Reshaping a minibinder for an Actinomycetes protein

The target is an unannotated protein from an Actinomycetes bacterium, possibly one domain of a longer chain. The binding site runs from an exposed strand and the loop before it, across a largely nonpolar patch, to a helix at the far side.

Target sequence: MNFWYAGCAPCRVEMPELVELQDLFLPEGVQFIGVNVRDTAETSLAFARKIGMNFPSVMDAKTGSVVLGFTGVVTPQAVPTTLVIDSEGNVSARVLGRIDKGILKALIETAIKEKP

Starting binder, 76 residues: QIVEVFRPRDLEARARMLEILFLIVRESARENGVDERALEEIYRRARENGSREALREAFKEMIRLLVEVYERALAQ

Co-folded model of the target and the binder:
């Protein structure tokens, strides 16, 4: 899960690498999910079309329900934040700030490998 | 960049993640005017069964539905 919004410069910088990683891991059964913490649905979709985002985003700006569900793990001020979630529903890793493609790739591979 | 790695120990995390995924997909369906009945059925079946395998299957189905809702939104 990637917490982001369109006006976030580090979010925009990392997004091409997230797109590449989604393509890489789709055959492994990994789905990236974006959580847009500030924008309207229209702004989020316009951004997704412009940059070719290949994974879904949900809007959390109005309710904050997703951020609330991750209380103690995610704050809306710490954007971007990326969570690696295993097949059991556990958060296996958290990246605060812009991702590094190689590090995030390794974190995802570890989560896949550590399945019970 | 700060990286934190966790070891999963919380068996109840599956139930919490099921609720979070339900909220994610429901919010997306409502924003895009998509019928919520399929989502509600997936959630109901998973809650009634509660087994590890039923919850994993529900995660897959909810994620697939989220992707379908998103693809319809892009097509508009």
């Amino acid at each position: 899960m990637n917490f982001w919004y369109a006006g976030c410069a580090p979010c925009r910088v990392e997004m091409p690498e997230l797109v590449e990683l989604q393509d890489l891991f789709l055959p492994e059964g990994v789905q990236f999910i974006g959580v847009n913490v500030r924008d309207t649905a229209e702004t989020s979709l316009a951004f997704a079309r412009k940059i070719g985002m290949n994974f879904p985003s949900v809007m959390d700006a109005k309710t904050g329900s997703v951020v609330l569900g991750f209380t103690g793990v995610v704050t809306p001020q710490a954007v971007p934040t990326t969570l690696v979630i295993d097949s059991e529903g556990n958060v296996s890793a958290r990246v605060l700030g812009r991702i590094d493609k190689g590090i995030l790739k390794a974190l995802i591979e570890t989560a896949i490998k550590e399945k019970p | 960049q700060i990286v934190e790695v966790f070891r999963p120990r919380d068996l109840e995390a599956r139930a919490r993640m099921l609720e979070i995924l339900f909220l994610i997909v429901r919010e997306s369906a409502r924003e895009n005017g998509v019928d919520e009945r399929a989502l509600e059925e997936i959630y109901r079946r998973a809650r009634e069964n509660g087994s590890r395998e039923a919850l994993r299957e529900a995660f897959k189905e909810m994620i697939r539905l989220l992707v379908e809702v998103y693809e319809r939104a892009l097509a508009q």

The binder laid its first strand alongside target residues S92 to L96, while its first and third helices covered the rest of the site. All structures and binding effects here were computed rather than measured, and could be mistaken. Each trial altered the current lead, initially the starting design, and was judged against it.

In the first trial, R56Q in the binder's third helix had a neutral predicted influence on binding. Arginine and glutamine both only grazed target S87 and E88, so this charge seemed to contribute little. The starting design remained the current lead.

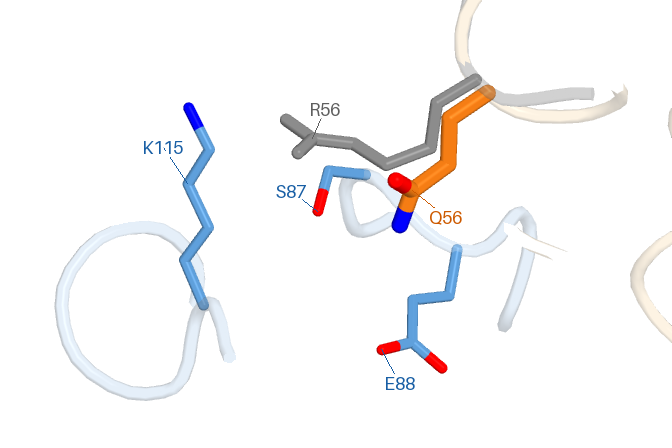
R56Q near target S87, E88 and K115, with the old side chain gray, the new one orange and target residues blue. Here and below, any dashes link polar atoms that lie close in one sampled model; the text follows the consensus of the predictions, so the two can differ.

Next came R52E/L66I, both in the third helix, and the predicted outcome was a decline. R52 had formed a salt bridge with target E88, and L66 had rested against target I33 and P56. The variant could not be placed reliably, leaving its contacts unknown. Like charges at binder 52 and target E88 might repel, but either replacement could have been responsible, and both were dropped.

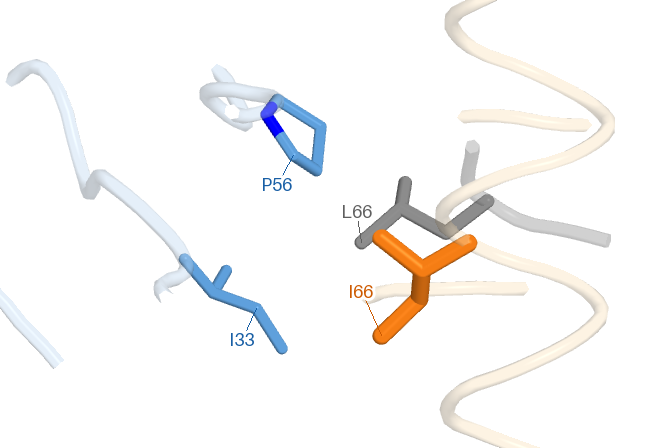
L66I beside target I33 and P56.

With R7M, in the loop after its first strand, the binder was expected to bind as before. Neither side chain held a steady contact with the target. Hydrogen bonds to the target backbone appeared at binder R16 and Y70 without an apparent benefit, and R7 stayed.

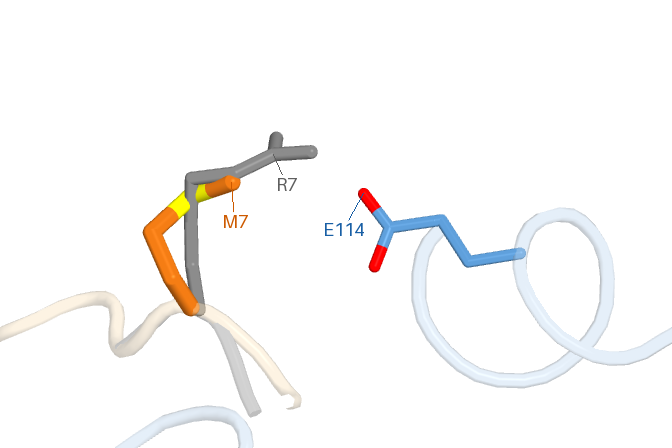
R7M, shown with target E114.

The A13R variant, altered in the first helix, was predicted to perform on par with the current lead. Alanine had brushed target G89 and N90, and arginine brushed only N90. The longer side chain apparently found nothing to hold, and it was not kept.

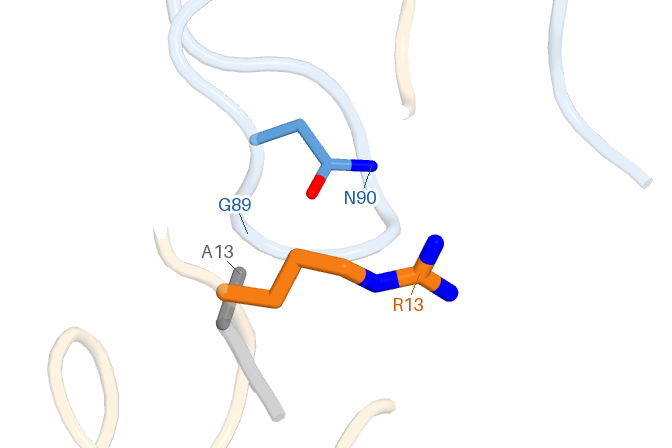
A13R near target G89 and N90.

The predicted consequence of E27I, also in the first helix, was greatly strengthened binding. Both residues lay against target V58, but isoleucine offers that valine a hydrocarbon surface, whereas glutamate brings a charge that is costly to shield from water. That probably explains much of the gain. Binder L23 also settled against target S65 and V66, and A13 against N90, although F59 left G89. This variant became the current lead.

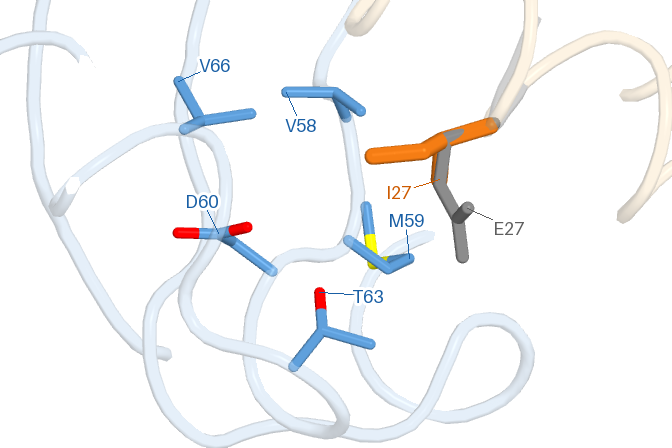
E27I among target V58, M59, D60, T63 and V66.

R14Q/I27L, within the first helix, had no clear effect on predicted binding. Glutamine replaced the salt bridge to target E88 with a hydrogen bond. Leucine lost the close fit to target V58 and only skimmed M59, D60 and V66. The tie suggested that neither that salt bridge nor isoleucine's exact shape was essential, though the effects could have offset each other. Neither replacement was kept.

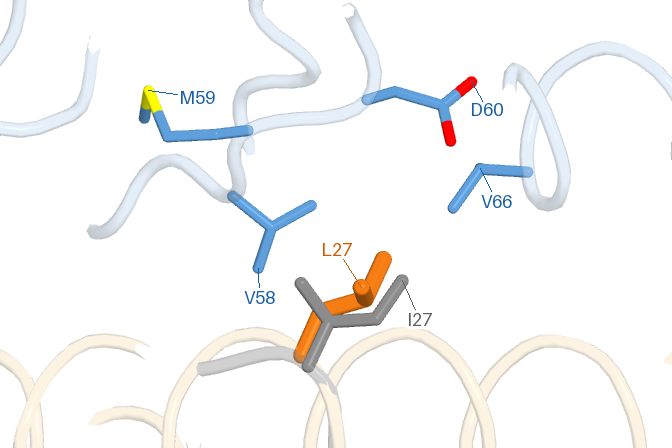
I27L with target V58, M59, D60 and V66.

Another trial put Y70W into the third helix, and predicted binding improved. Tyrosine had lain against target F55 and P56 and hydrogen-bonded to the backbone of M53 and F55. Tryptophan gave up those bonds but spread across N54, F55 and P56, while binder L74 came to rest on target R49. A broad ring seemed to suit this loop better than a hydroxyl did. W70 joined the current lead.

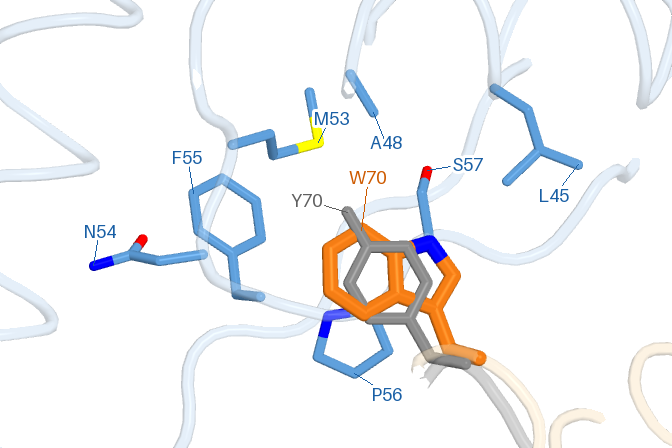
Y70W with target L45, A48 and M53 through S57.

After L23I in the first helix, the binder was modelled as binding about as tightly as before. Leucine had reached target S65 and V66, while isoleucine retained only S65, and binder E31 picked up target M59. Either nonpolar shape appeared acceptable, and L23 stayed.

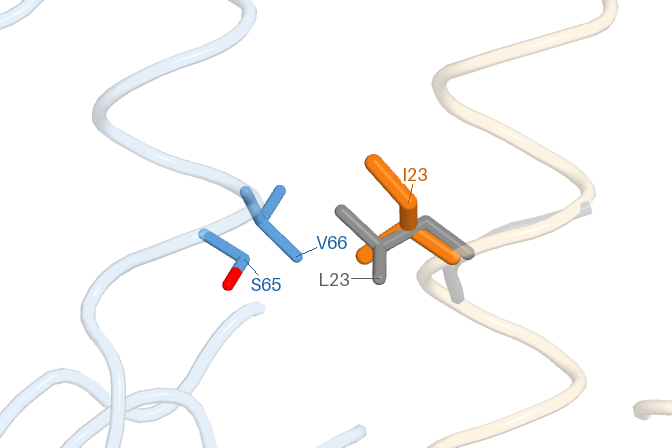
L23I beside target S65 and V66.

The P8G variant, changed in the loop after the first strand, matched the current lead in predicted binding. Glycine loosened proline's contact with target N90, but binder D10 gained a backbone hydrogen bond to that residue, perhaps compensating. Proline was retained.

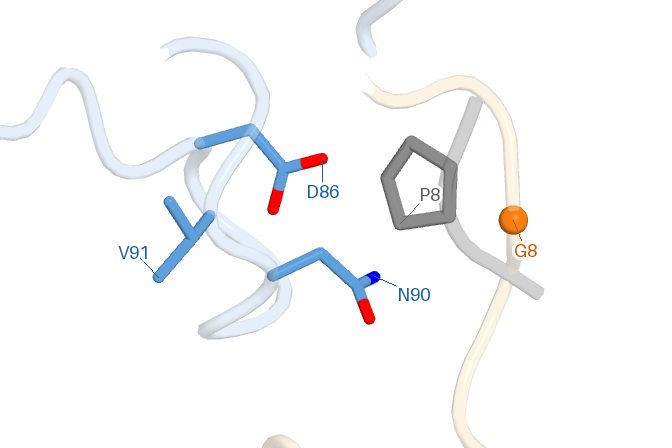
P8G near target D86, N90 and V91.

The modelled result of I63E in the third helix was greatly weakened binding. Both side chains sat against target Q31. Elsewhere, despite some new contacts, binder P8 and A13 lost target N90, and R14 lost its backbone hydrogen bond to E88. A charge in this previously nonpolar spot may have disturbed how the binder sat. It was discarded.

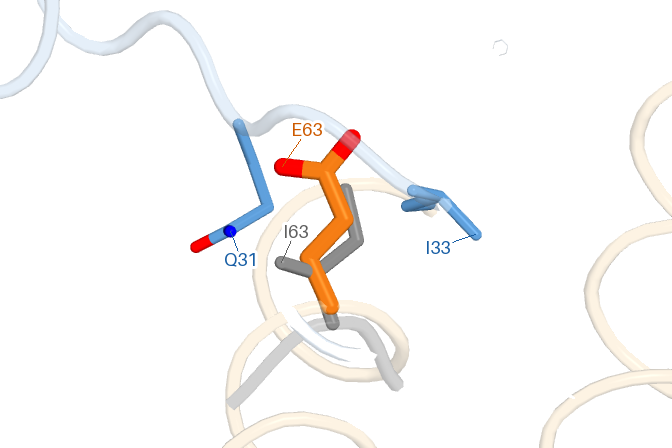
I63E beside target Q31 and I33.

E4D/M17W, in the first strand and first helix respectively, was predicted to favor binding. The shorter aspartate preserved both the backbone hydrogen bond and the salt bridge to target R94, and added close side-chain contact with it. Tryptophan kept methionine's contacts with target I85 and G89 and exchanged F70 for M1, plausibly filling that nonpolar patch more fully. Neither replacement was tested alone, so the credit belonged to the pair, and both entered the current lead.

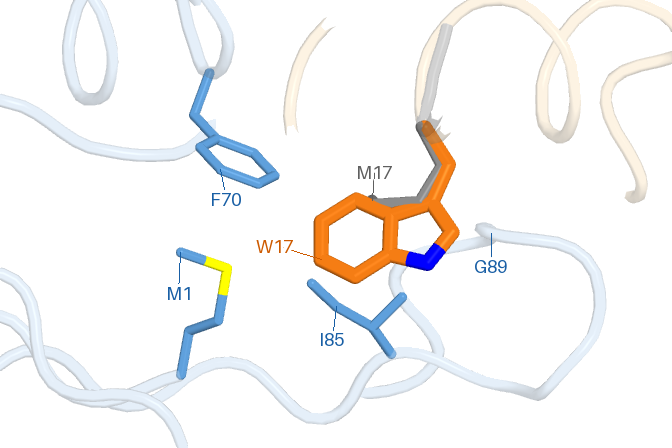
M17W among target M1, F70, I85 and G89.

The first helix then received I20L, and the prediction was essentially unchanged. Leucine covered target G69 and F70 just as isoleucine had, suggesting that nonpolar bulk mattered more here than branching. I20 stayed.

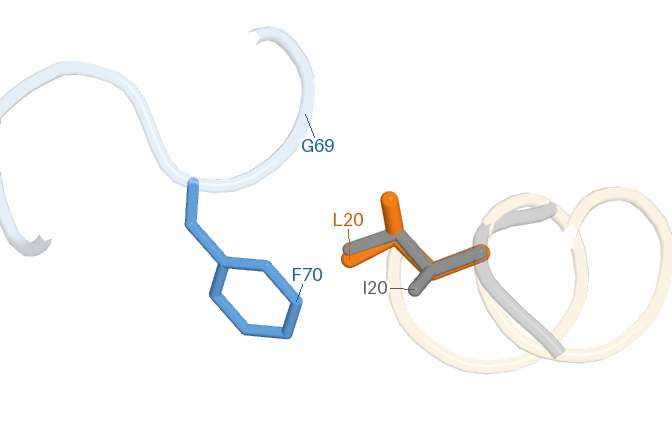
I20L against target G69 and F70.

Once F6S/R16Q was introduced, the binder was predicted to bind more loosely. In the first strand, F6 had stretched along target V91 to R94 and made a backbone hydrogen bond with S92. Serine lost that bond and hardly reached V91 and S92, while binder V3 lost target V95. In the first helix, R16 had merely grazed target G89, and glutamine made no lasting contact. The missing ring was the likelier cause, though it was not isolated. The pair was rejected.

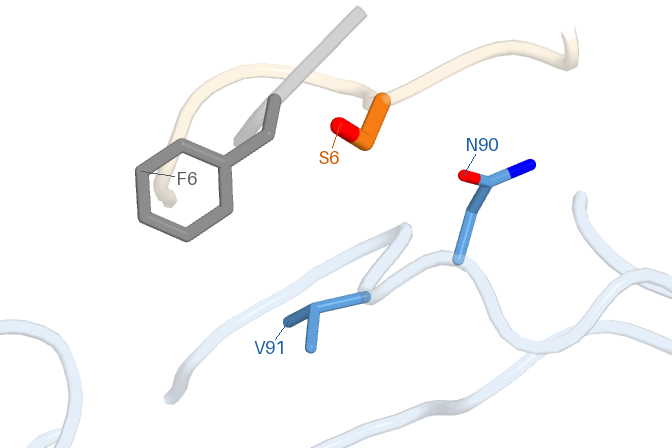
F6S near target N90 and V91, with the old binder laid onto the new pose.

The F6M/L74E variant performed worse than the current lead in the predictions. Methionine preserved the backbone bond to target S92, but lay closely against only V91. Near the end of the third helix, glutamate lost leucine's side-chain contact and backbone hydrogen bond with target R49, and just brushed L45. No salt bridge to R49 appeared despite the opposite charges. Either loss could have mattered, and neither replacement was carried forward.

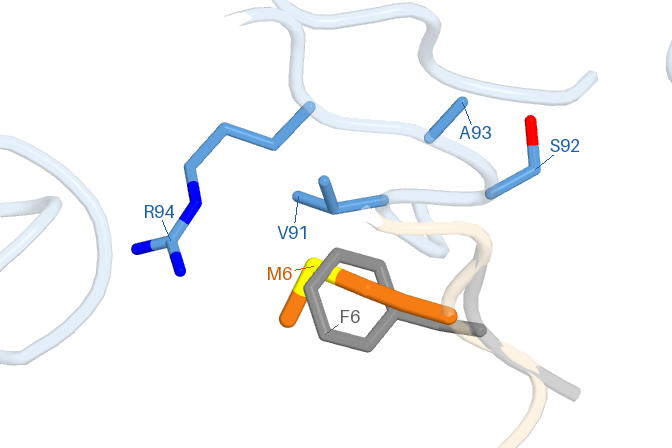
F6M alongside target V91, S92, A93 and R94.

For A13V/R14L in the first helix, the expected consequence was much weaker binding. Valine added target G89 to alanine's contact with N90. Leucine still touched target E88, but the salt bridge and backbone hydrogen bond were gone. Since glutamine had been tolerated at 14, leaving E88 without a polar partner there may have been the problem, though valine could also have crowded the loop. Both were dropped.

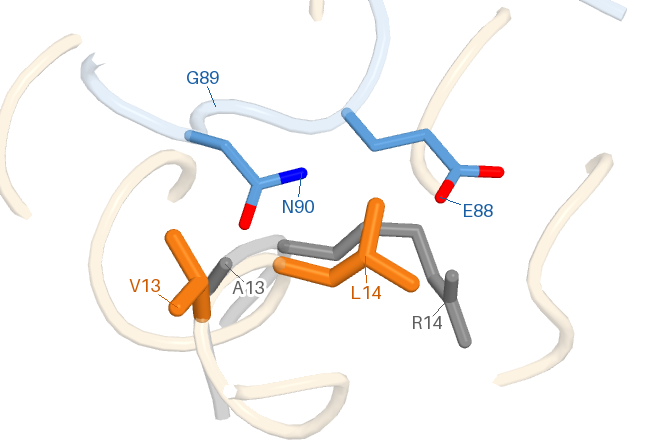
A13V/R14L at target E88, G89 and N90.

E31Y in the first helix strongly disfavored predicted binding. Glutamate and tyrosine both met target A41. Binder W70 gained target L45, A48 and a hydrogen bond to the F55 backbone but lost N54, and L74 lost its close fit against R49. These mixed shifts did not explain so large a decline. E31 stayed.

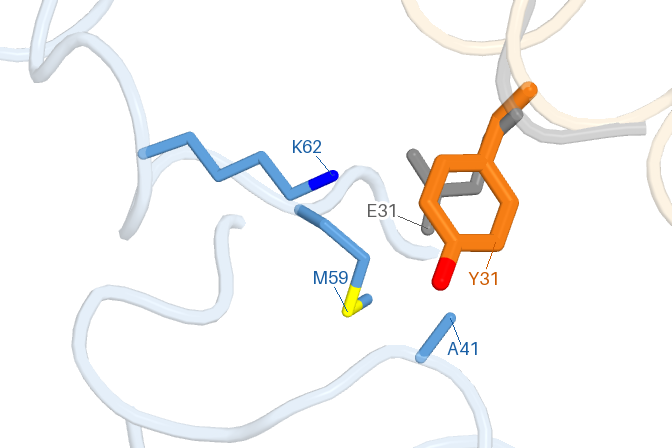
E31Y with target A41, M59 and K62.

The binder was also given F6L/L23G, and predicted binding declined. Leucine at 6 held target V91 and S92, including the backbone bond, but fell short of A93 and R94. Glycine at 23 gave up target S65 and V66 and may also have loosened the first helix. The two effects could not be separated, and the current lead stood.

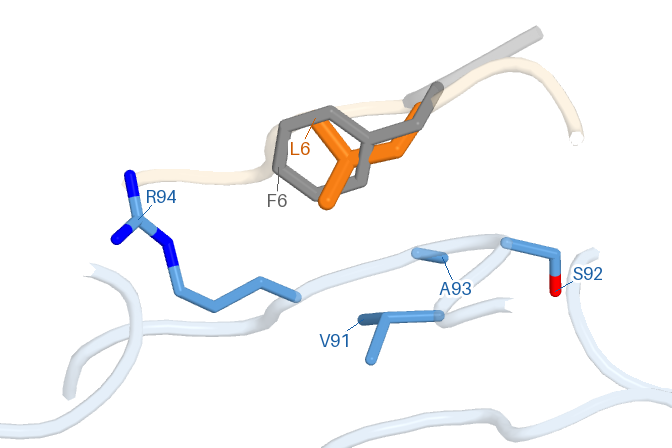
F6L alongside target V91, S92, A93 and R94.

The best design overall carried E4D/M17W/E27I/Y70W and was predicted to bind far better than the start, with a confidently modelled interface.

Final sequence: QIVDVFRPRDLEARARWLEILFLIVRISARENGVDERALEEIYRRARENGSREALREAFKEMIRLLVEVWERALAQ

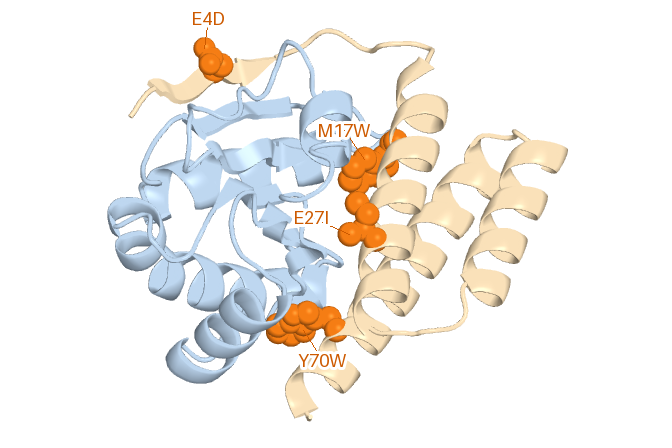
The final complex, with the target pale blue, the binder pale orange and side chains that differ from the start as orange spheres.

For this target, the predictions favor a binder strand paired with S92 to L96, with an acidic residue at binder 4 facing target R94 and phenylalanine at 6. Every variant lacking that ring fared worse, though each carried a second replacement. On the first helix they favor nonpolar side chains at 17, 20, 23, 24 and 27, covering target M1, V58, V66, F70 and I85. The clearest gain came from isoleucine in place of glutamate at 27, while tryptophan at 17 has support only together with D4. On the third helix they favor tryptophan at 70 over target N54 to P56, and keeping nonpolar residues at 63, 66 and 74. Target E88 appears to suit polar partners, with arginine or glutamine at binder 14 and arginine at 52. The predictions argue most directly against glutamate at 63 and tyrosine at 31, and more tentatively against leucine at 14, glycine at 23 and glutamate at 52 or 74.